The target is fibroblast growth factor.

Target sequence: MLIRLYCMNGGYHLRILEDGTVEGSRDENDIYSLLEVKAVSTGVVVIKGIEAGQYLSMGRDGRLVGSASATDECYLLENLEENHYNTYQSQKYISWYIGIKKNGKTKNGSRTHIGQKAIFFLPRKVD

Starting minibinder sequence: QSEREKLIERMEASFLESVDEAVEDFLEANGGKFSLDELKAIVESRFRKLFEKYLNEEETAELFRKGEEQIRKYGQ

All structures and binding outcomes here are computed predictions, with nothing measured in an experiment.

## Step 1: E24K

Q: Binder E24, on helix 1, has no steady contact with the target. Can the E24K variant out-bind the starting sequence in the prediction?

A: No, it falls far short. The variant cannot be placed on the target with confidence, which the contacts do not explain. The starting design remains the parent sequence.

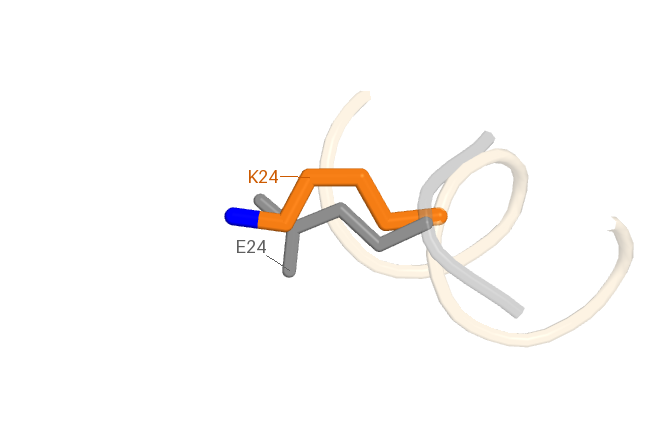
E24K is laid onto the earlier pose, with the old side chain gray and the new one orange; target residues, blue in close-ups, are too distant to appear. Dashes in these pictures mark polar contacts in a single prediction; some don't hold up in repeat predictions, and the text doesn't count them.

## Step 2: E21D+R46K

Q: Binder E21, on helix 1, rests against target S110 and R111 and forms a salt bridge with the latter; R46, on helix 2, lies against target H113. Is E21D+R46K a predicted improvement?

A: No, it is a setback. No reliable binding position emerges. Both replacements preserve charge, so side-chain shape or length may matter at one or both sites.

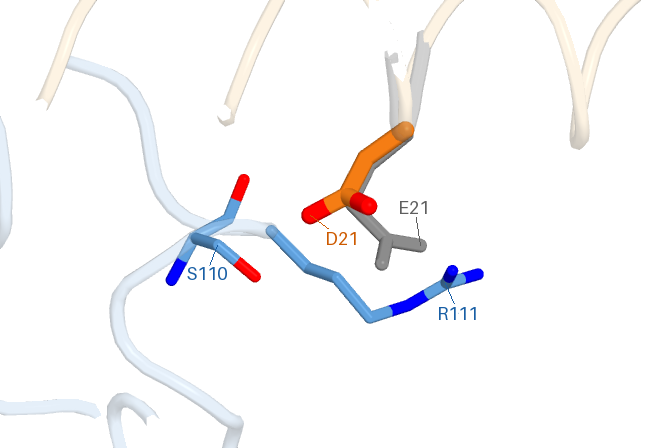
E21D is laid onto the earlier pose beside target S110 and R111.

## Step 3: M11T+E21D

Q: On helix 1, binder M11 contacts target I94 and hydrogen-bonds through its backbone to target S95, while E21 pairs with target R111. If M11T+E21D is introduced, is binding predicted to drop?

A: Yes, it is predicted to drop, and the new contacts are uncertain. E21D is common to this loss and the previous one, but neither isolates it.

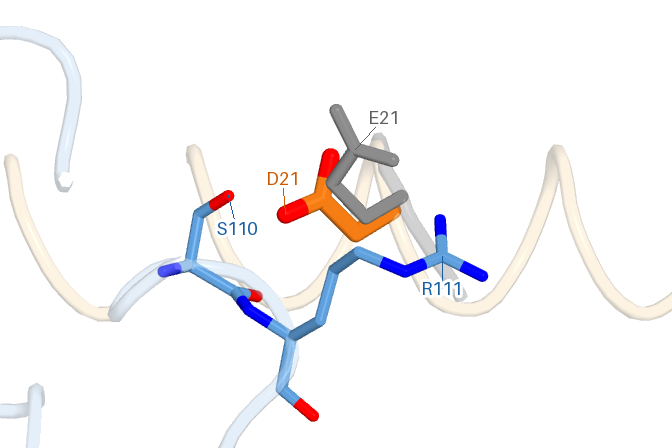
This variant's E21D is overlaid on the earlier pose near target S110 and R111.

## Step 4: Y54H

Q: Binder Y54, on helix 2, hydrogen-bonds to target Q89 and leans on target I94. Does Y54H hurt or help predicted binding?

A: It hurts greatly, leaving the binder's placement unresolved. The smaller, more polar histidine may be unable to supply both the hydrogen bond and the nonpolar contact.

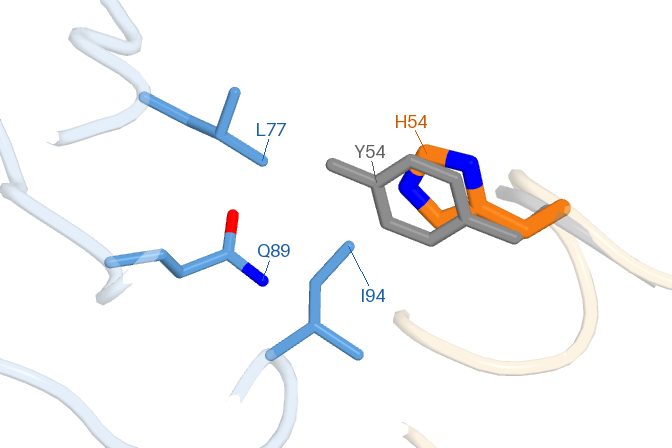
Y54H is laid onto the earlier pose with target L77, Q89 and I94.

## Step 5: E17Q+E21A

Q: On helix 1, binder E17 touches target W96 and S110, while E21 touches target S110 and salt-bridges to target R111. Briefly, what does E17Q+E21A do to predicted binding?

A: It improves it, and both replacements enter the parent sequence. Q17 stays against target W96, and A21 touches target R111 without a salt bridge. Uncharged side chains may suit this patch, and alanine favors helices, though neither replacement can be credited alone.

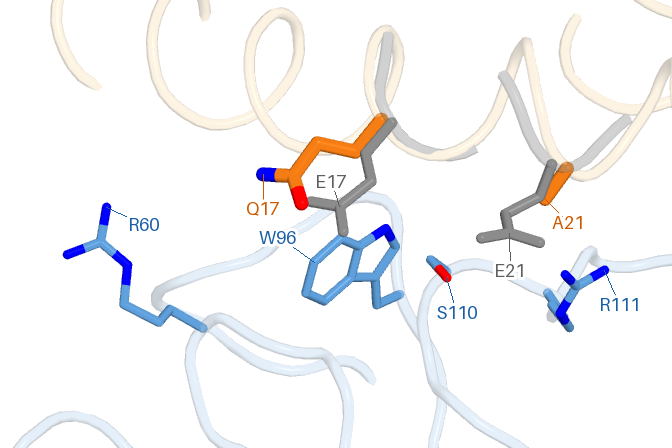
E17Q+E21A is shown with target R60, W96, S110 and R111.

## Step 6: F15V

Q: Binder F15, on helix 1, only grazes target S95. Can the F15V variant out-bind the parent sequence in the model?

A: Yes, it can, and V15 is carried forward. Its backbone hydrogen-bonds to target S95. Binder S18 gains contact with target S110 and binder E24 a salt bridge with target R111, while target S95 loses its hydrogen bond to binder M11 and its packing with binder S14. Removing the bulky ring probably lets the helix settle differently.

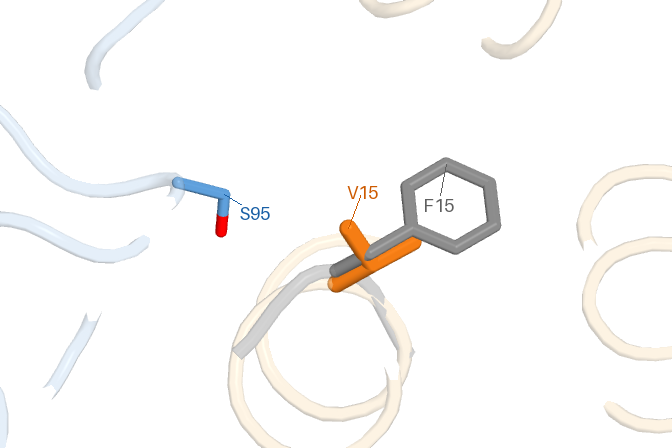
F15V appears beside target S95.

## Step 7: R10Q+R46V

Q: Binder R10, on helix 1, hydrogen-bonds to the backbone of target Q91 and lies along target K92; binder R46 contacts target H113. Is R10Q+R46V expected to improve on the parent sequence?

A: No, it is a large setback, with no dependable model of the complex. The shorter side chains may fail to reach the target's loops, though their effects cannot be separated.

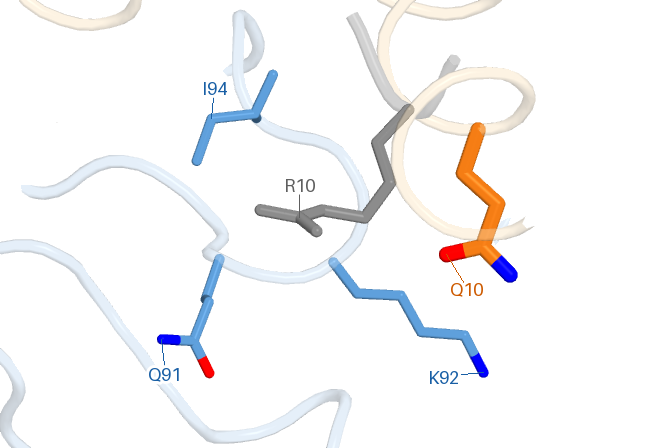
R10Q is shown with target Q91, K92 and I94.

## Step 8: R46E+F47L

Q: On helix 2, binder R46 rests on target H113 and F47 brushes target S95. Assuming R46E+F47L is introduced, is binding predicted to drop?

A: Yes, sharply, and the binder's position becomes uncertain. Losing arginine could cost the contact with target H113, while losing phenylalanine could disturb the binder's own core.

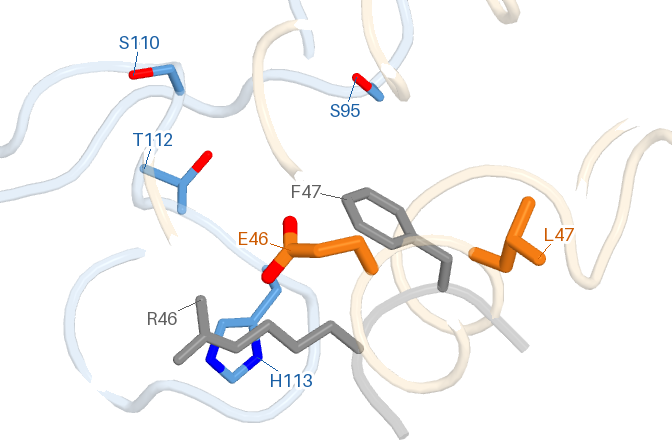
R46E+F47L is laid onto the earlier pose near target S95, S110, T112 and H113.

## Step 9: M11R+D25M

Q: On helix 1, binder M11 sits against target I94, and D25 touches and salt-bridges to target R111. Does M11R+D25M hurt or help modelled binding?

A: It hurts badly. No trustworthy contacts emerge, but the chemistry suggests two possible causes: a charge arrives beside a nonpolar target residue, and target R111 loses an acidic partner.

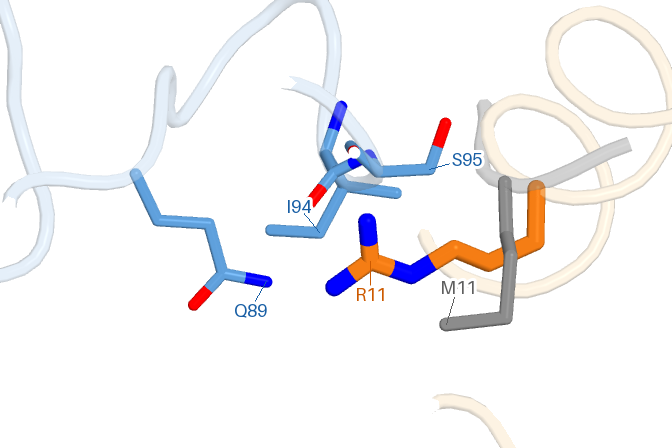
M11R is overlaid on the earlier pose with target Q89, I94 and S95.

## Step 10: Q17I+E24K

Q: Binder Q17 contacts target W96, and binder E24 now salt-bridges to target R111. In short, how does Q17I+E24K affect predicted binding?

A: It improves it, and both join the parent sequence. I17 lies against target W96, while K24 has no steady target contact. Nonpolar isoleucine plausibly suits the tryptophan ring. E24K alone fares very poorly in step 1, so its effect seems to depend on the surrounding sequence; whether it helps here is unknown.

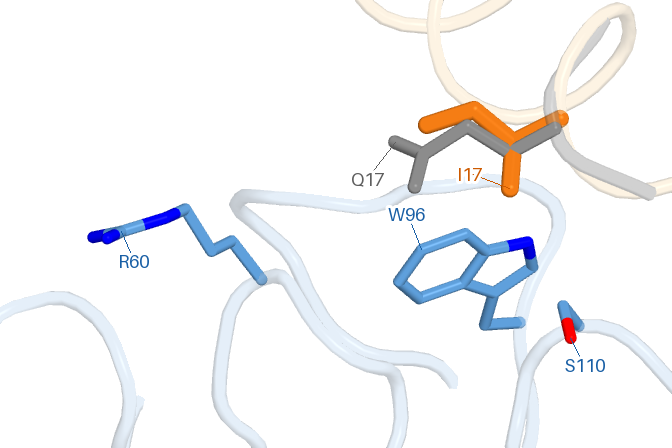
Q17I is shown with target R60, W96 and S110.

## Step 11: L7I+D25E

Q: On helix 1, binder L7 lightly touches target I94, and D25 salt-bridges to target R111. Can the L7I+D25E variant be expected to out-bind the parent sequence?

A: No, it falls short. I7 still grazes target I94, and E25 keeps the salt bridge while lying against target R111. However, binder K49 loses contact with target I114, and binder Y54 loses its hydrogen bond to target Q89. These conservative replacements may alter how helix 2 meets the target.

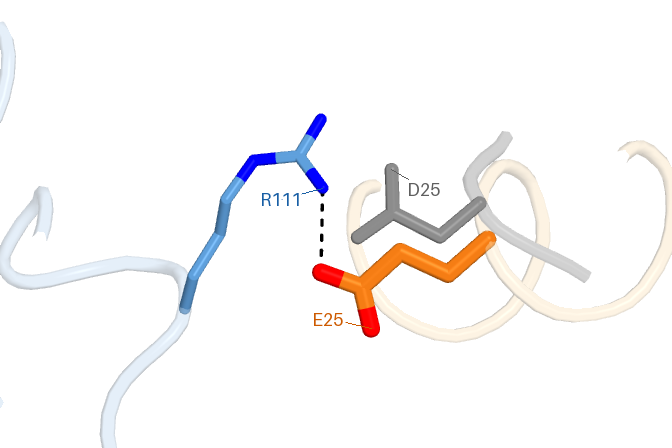
D25E appears beside target R111.

## Step 12: M11L

Q: Binder M11 nestles against target I94. Is M11L a predicted improvement over the parent sequence?

A: No, it is a major setback, and the binder cannot be reliably placed. Leucine is also nonpolar, so the site seems to need methionine's flexible, unbranched shape.

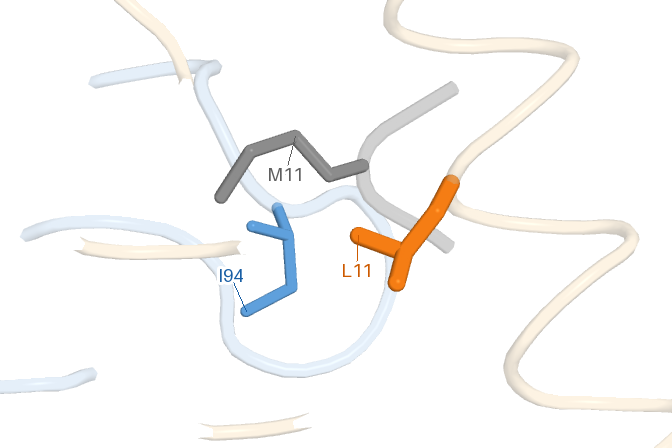
M11L is shown next to target I94.

## Step 13: R10F

Q: Binder R10 contacts target K92 and hydrogen-bonds to the backbone of target Q91. If R10F is introduced, is binding predicted to drop?

A: Yes, steeply, with no clear bound arrangement. The phenyl ring cannot donate a hydrogen bond. Together with step 7, this suggests that the site needs arginine's combination of reach and polar tip.

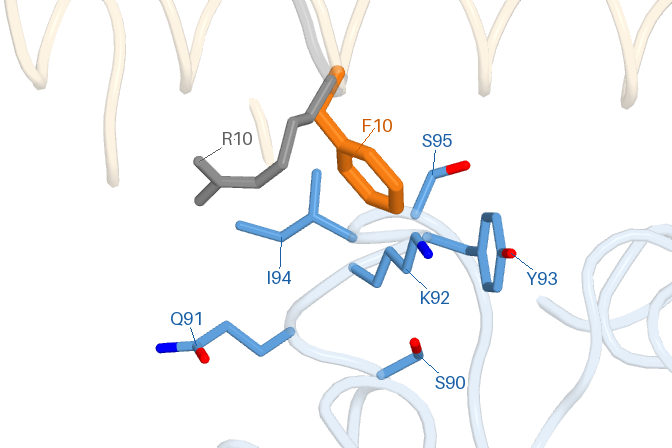
R10F is laid onto the earlier pose beside target residues S90 through S95.

## Step 14: L7N+Y54N

Q: Binder L7 skims target I94, while binder Y54 rests on it and hydrogen-bonds to target Q89. Does L7N+Y54N hurt or help computed binding?

A: It hurts greatly. N7 has no steady target contact, and N54 only brushes target I94. Binder R10 and S14 lose their hydrogen bonds to the target backbone, and binder K49 leaves target I114. Small polar side chains probably cover target I94 too poorly to hold the neighboring contacts in place.

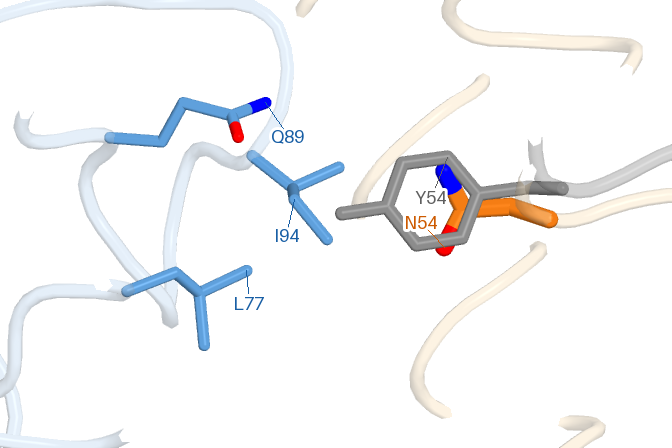
Y54N is shown with target L77, Q89 and I94.

## Step 15: S14E

Q: Binder S14, on helix 1, touches target Y93 and W96, hydrogen-bonds to the side chain and backbone of target S95, and bonds through its own backbone to target W96. Briefly, what does S14E do to predicted binding?

A: It impairs it. E14 contacts target Y93, S95 and W96 and hydrogen-bonds to target S95 and the backbones of target I94 and S95. Yet binder R10 loses its hold on target Q91 and K92, and binder V15 its bond to target S95. The longer side chain may gain contacts at its neighbors' expense.

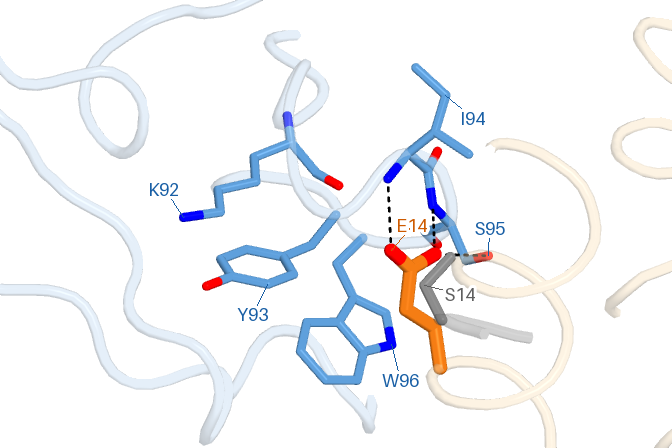
S14E appears among target K92, Y93, I94, S95 and W96.

## Step 16: L7P+K49E

Q: Binder L7 grazes target I94, and K49, on helix 2, lies against target I114. Can the L7P+K49E variant out-bind the parent sequence in the prediction?

A: No, it falls far short, and its placement is uncertain. Proline may disrupt helix 1, and glutamate may cover target I114 less well than lysine's longer carbon chain.

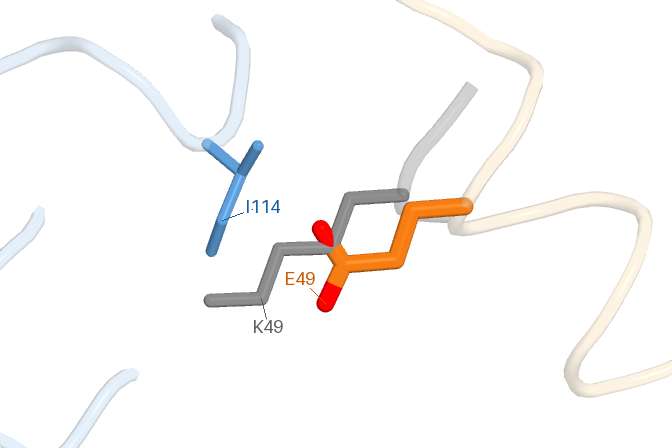
K49E is shown beside target I114.

## Step 17: S14G+L50Q

Q: Binder S14 engages target Y93, S95 and W96, while L50, on helix 2, rests against target S95. Is S14G+L50Q a predicted improvement?

A: No, it is much worse. G14 keeps only the backbone hydrogen bond to target W96, although Q50 touches and hydrogen-bonds to target S95. Binder R10 and V15 lose their hydrogen bonds to the target, and binder K49 leaves target I114. Glycine lacks serine's hydroxyl and may loosen the helix, but glutamine could also contribute.

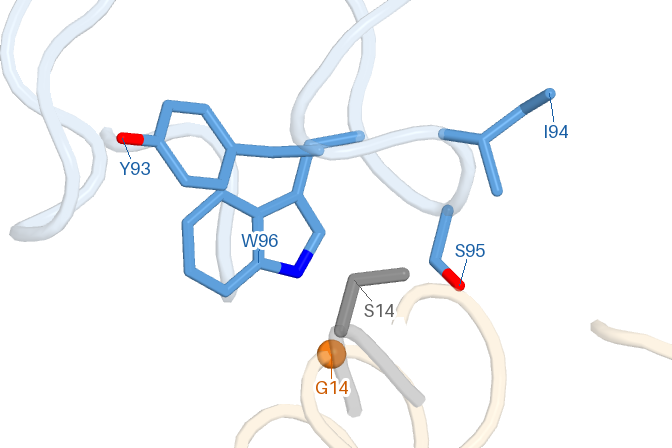
S14G is shown with target Y93, I94, S95 and W96.

## Step 18: S14D+A21D

Q: Binder S14 hydrogen-bonds to target S95 and W96, and binder A21 touches target R111. Assuming S14D+A21D is introduced, is binding predicted to drop?

A: Yes, by a wide margin. D14 touches and hydrogen-bonds to target S95 and W96, and D21 salt-bridges to target R111. The binder shifts: its R46 gains a hydrogen bond to target H113 and its L50 meets target I94, but its R10 and M11 lose their contacts with target Q91, K92 and I94. Those losses apparently outweigh the new bonds.

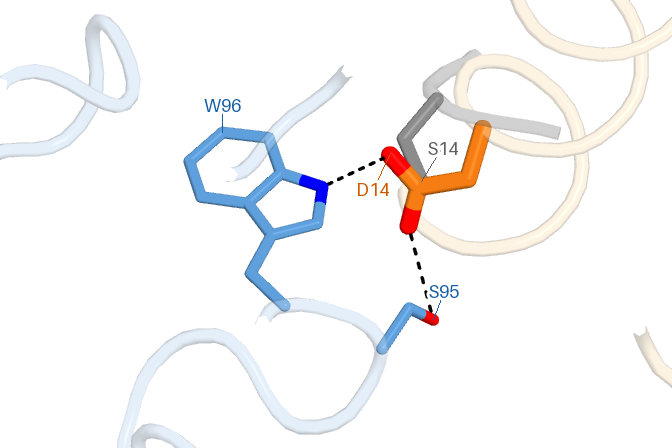
S14D is shown near target S95 and W96, with the old binder laid onto the new pose.

## The resulting design

The best design carries F15V+E17I+E21A+E24K, from steps 5, 6 and 10. It is predicted to bind far better than the start, with a confidently modelled interface.

Final sequence: QSEREKLIERMEASVLISVDAAVKDFLEANGGKFSLDELKAIVESRFRKLFEKYLNEEETAELFRKGEEQIRKYGQ

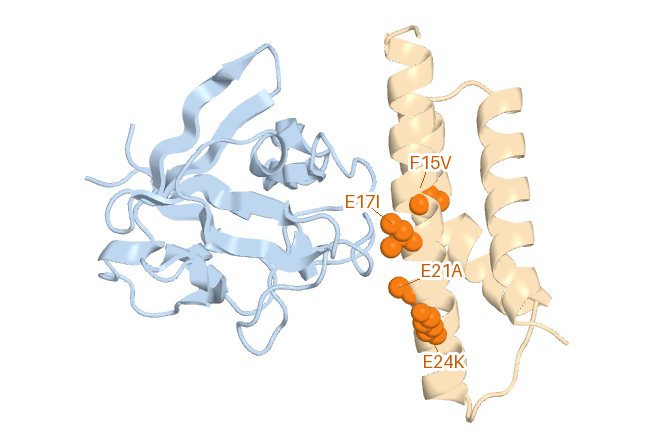
The whole final complex shows the target in pale blue and the binder in pale orange, with side chains that differ from the start as orange spheres.

## What this target wants

The predictions favor a binder that grips the target loop from Q91 to W96. On binder helix 1, that means arginine at 10 to reach the target backbone, methionine at 11 against target I94, and a small, hydrogen-bonding serine at 14. Valine is preferred to phenylalanine at 15. Nonpolar I17 and polar S18 meet target W96, while small A21 and acidic D25 meet target R111; the support for I17 and A21 comes from paired replacements.

On binder helix 2, the predictions favor tyrosine at 54, spanning target Q89 and I94. The best design also keeps long basic side chains at 46, 49 and 53, against target H113, I114 and N79 respectively, and leucine at 50 against target S95, though none of these is tested alone.

The predictions argue against acidic residues at binder position 14, phenylalanine at 10, and even mild-looking replacements such as M11L and Y54H. An added salt bridge or hydrogen bond is not favored when it comes with the loss of established contacts along the target loop.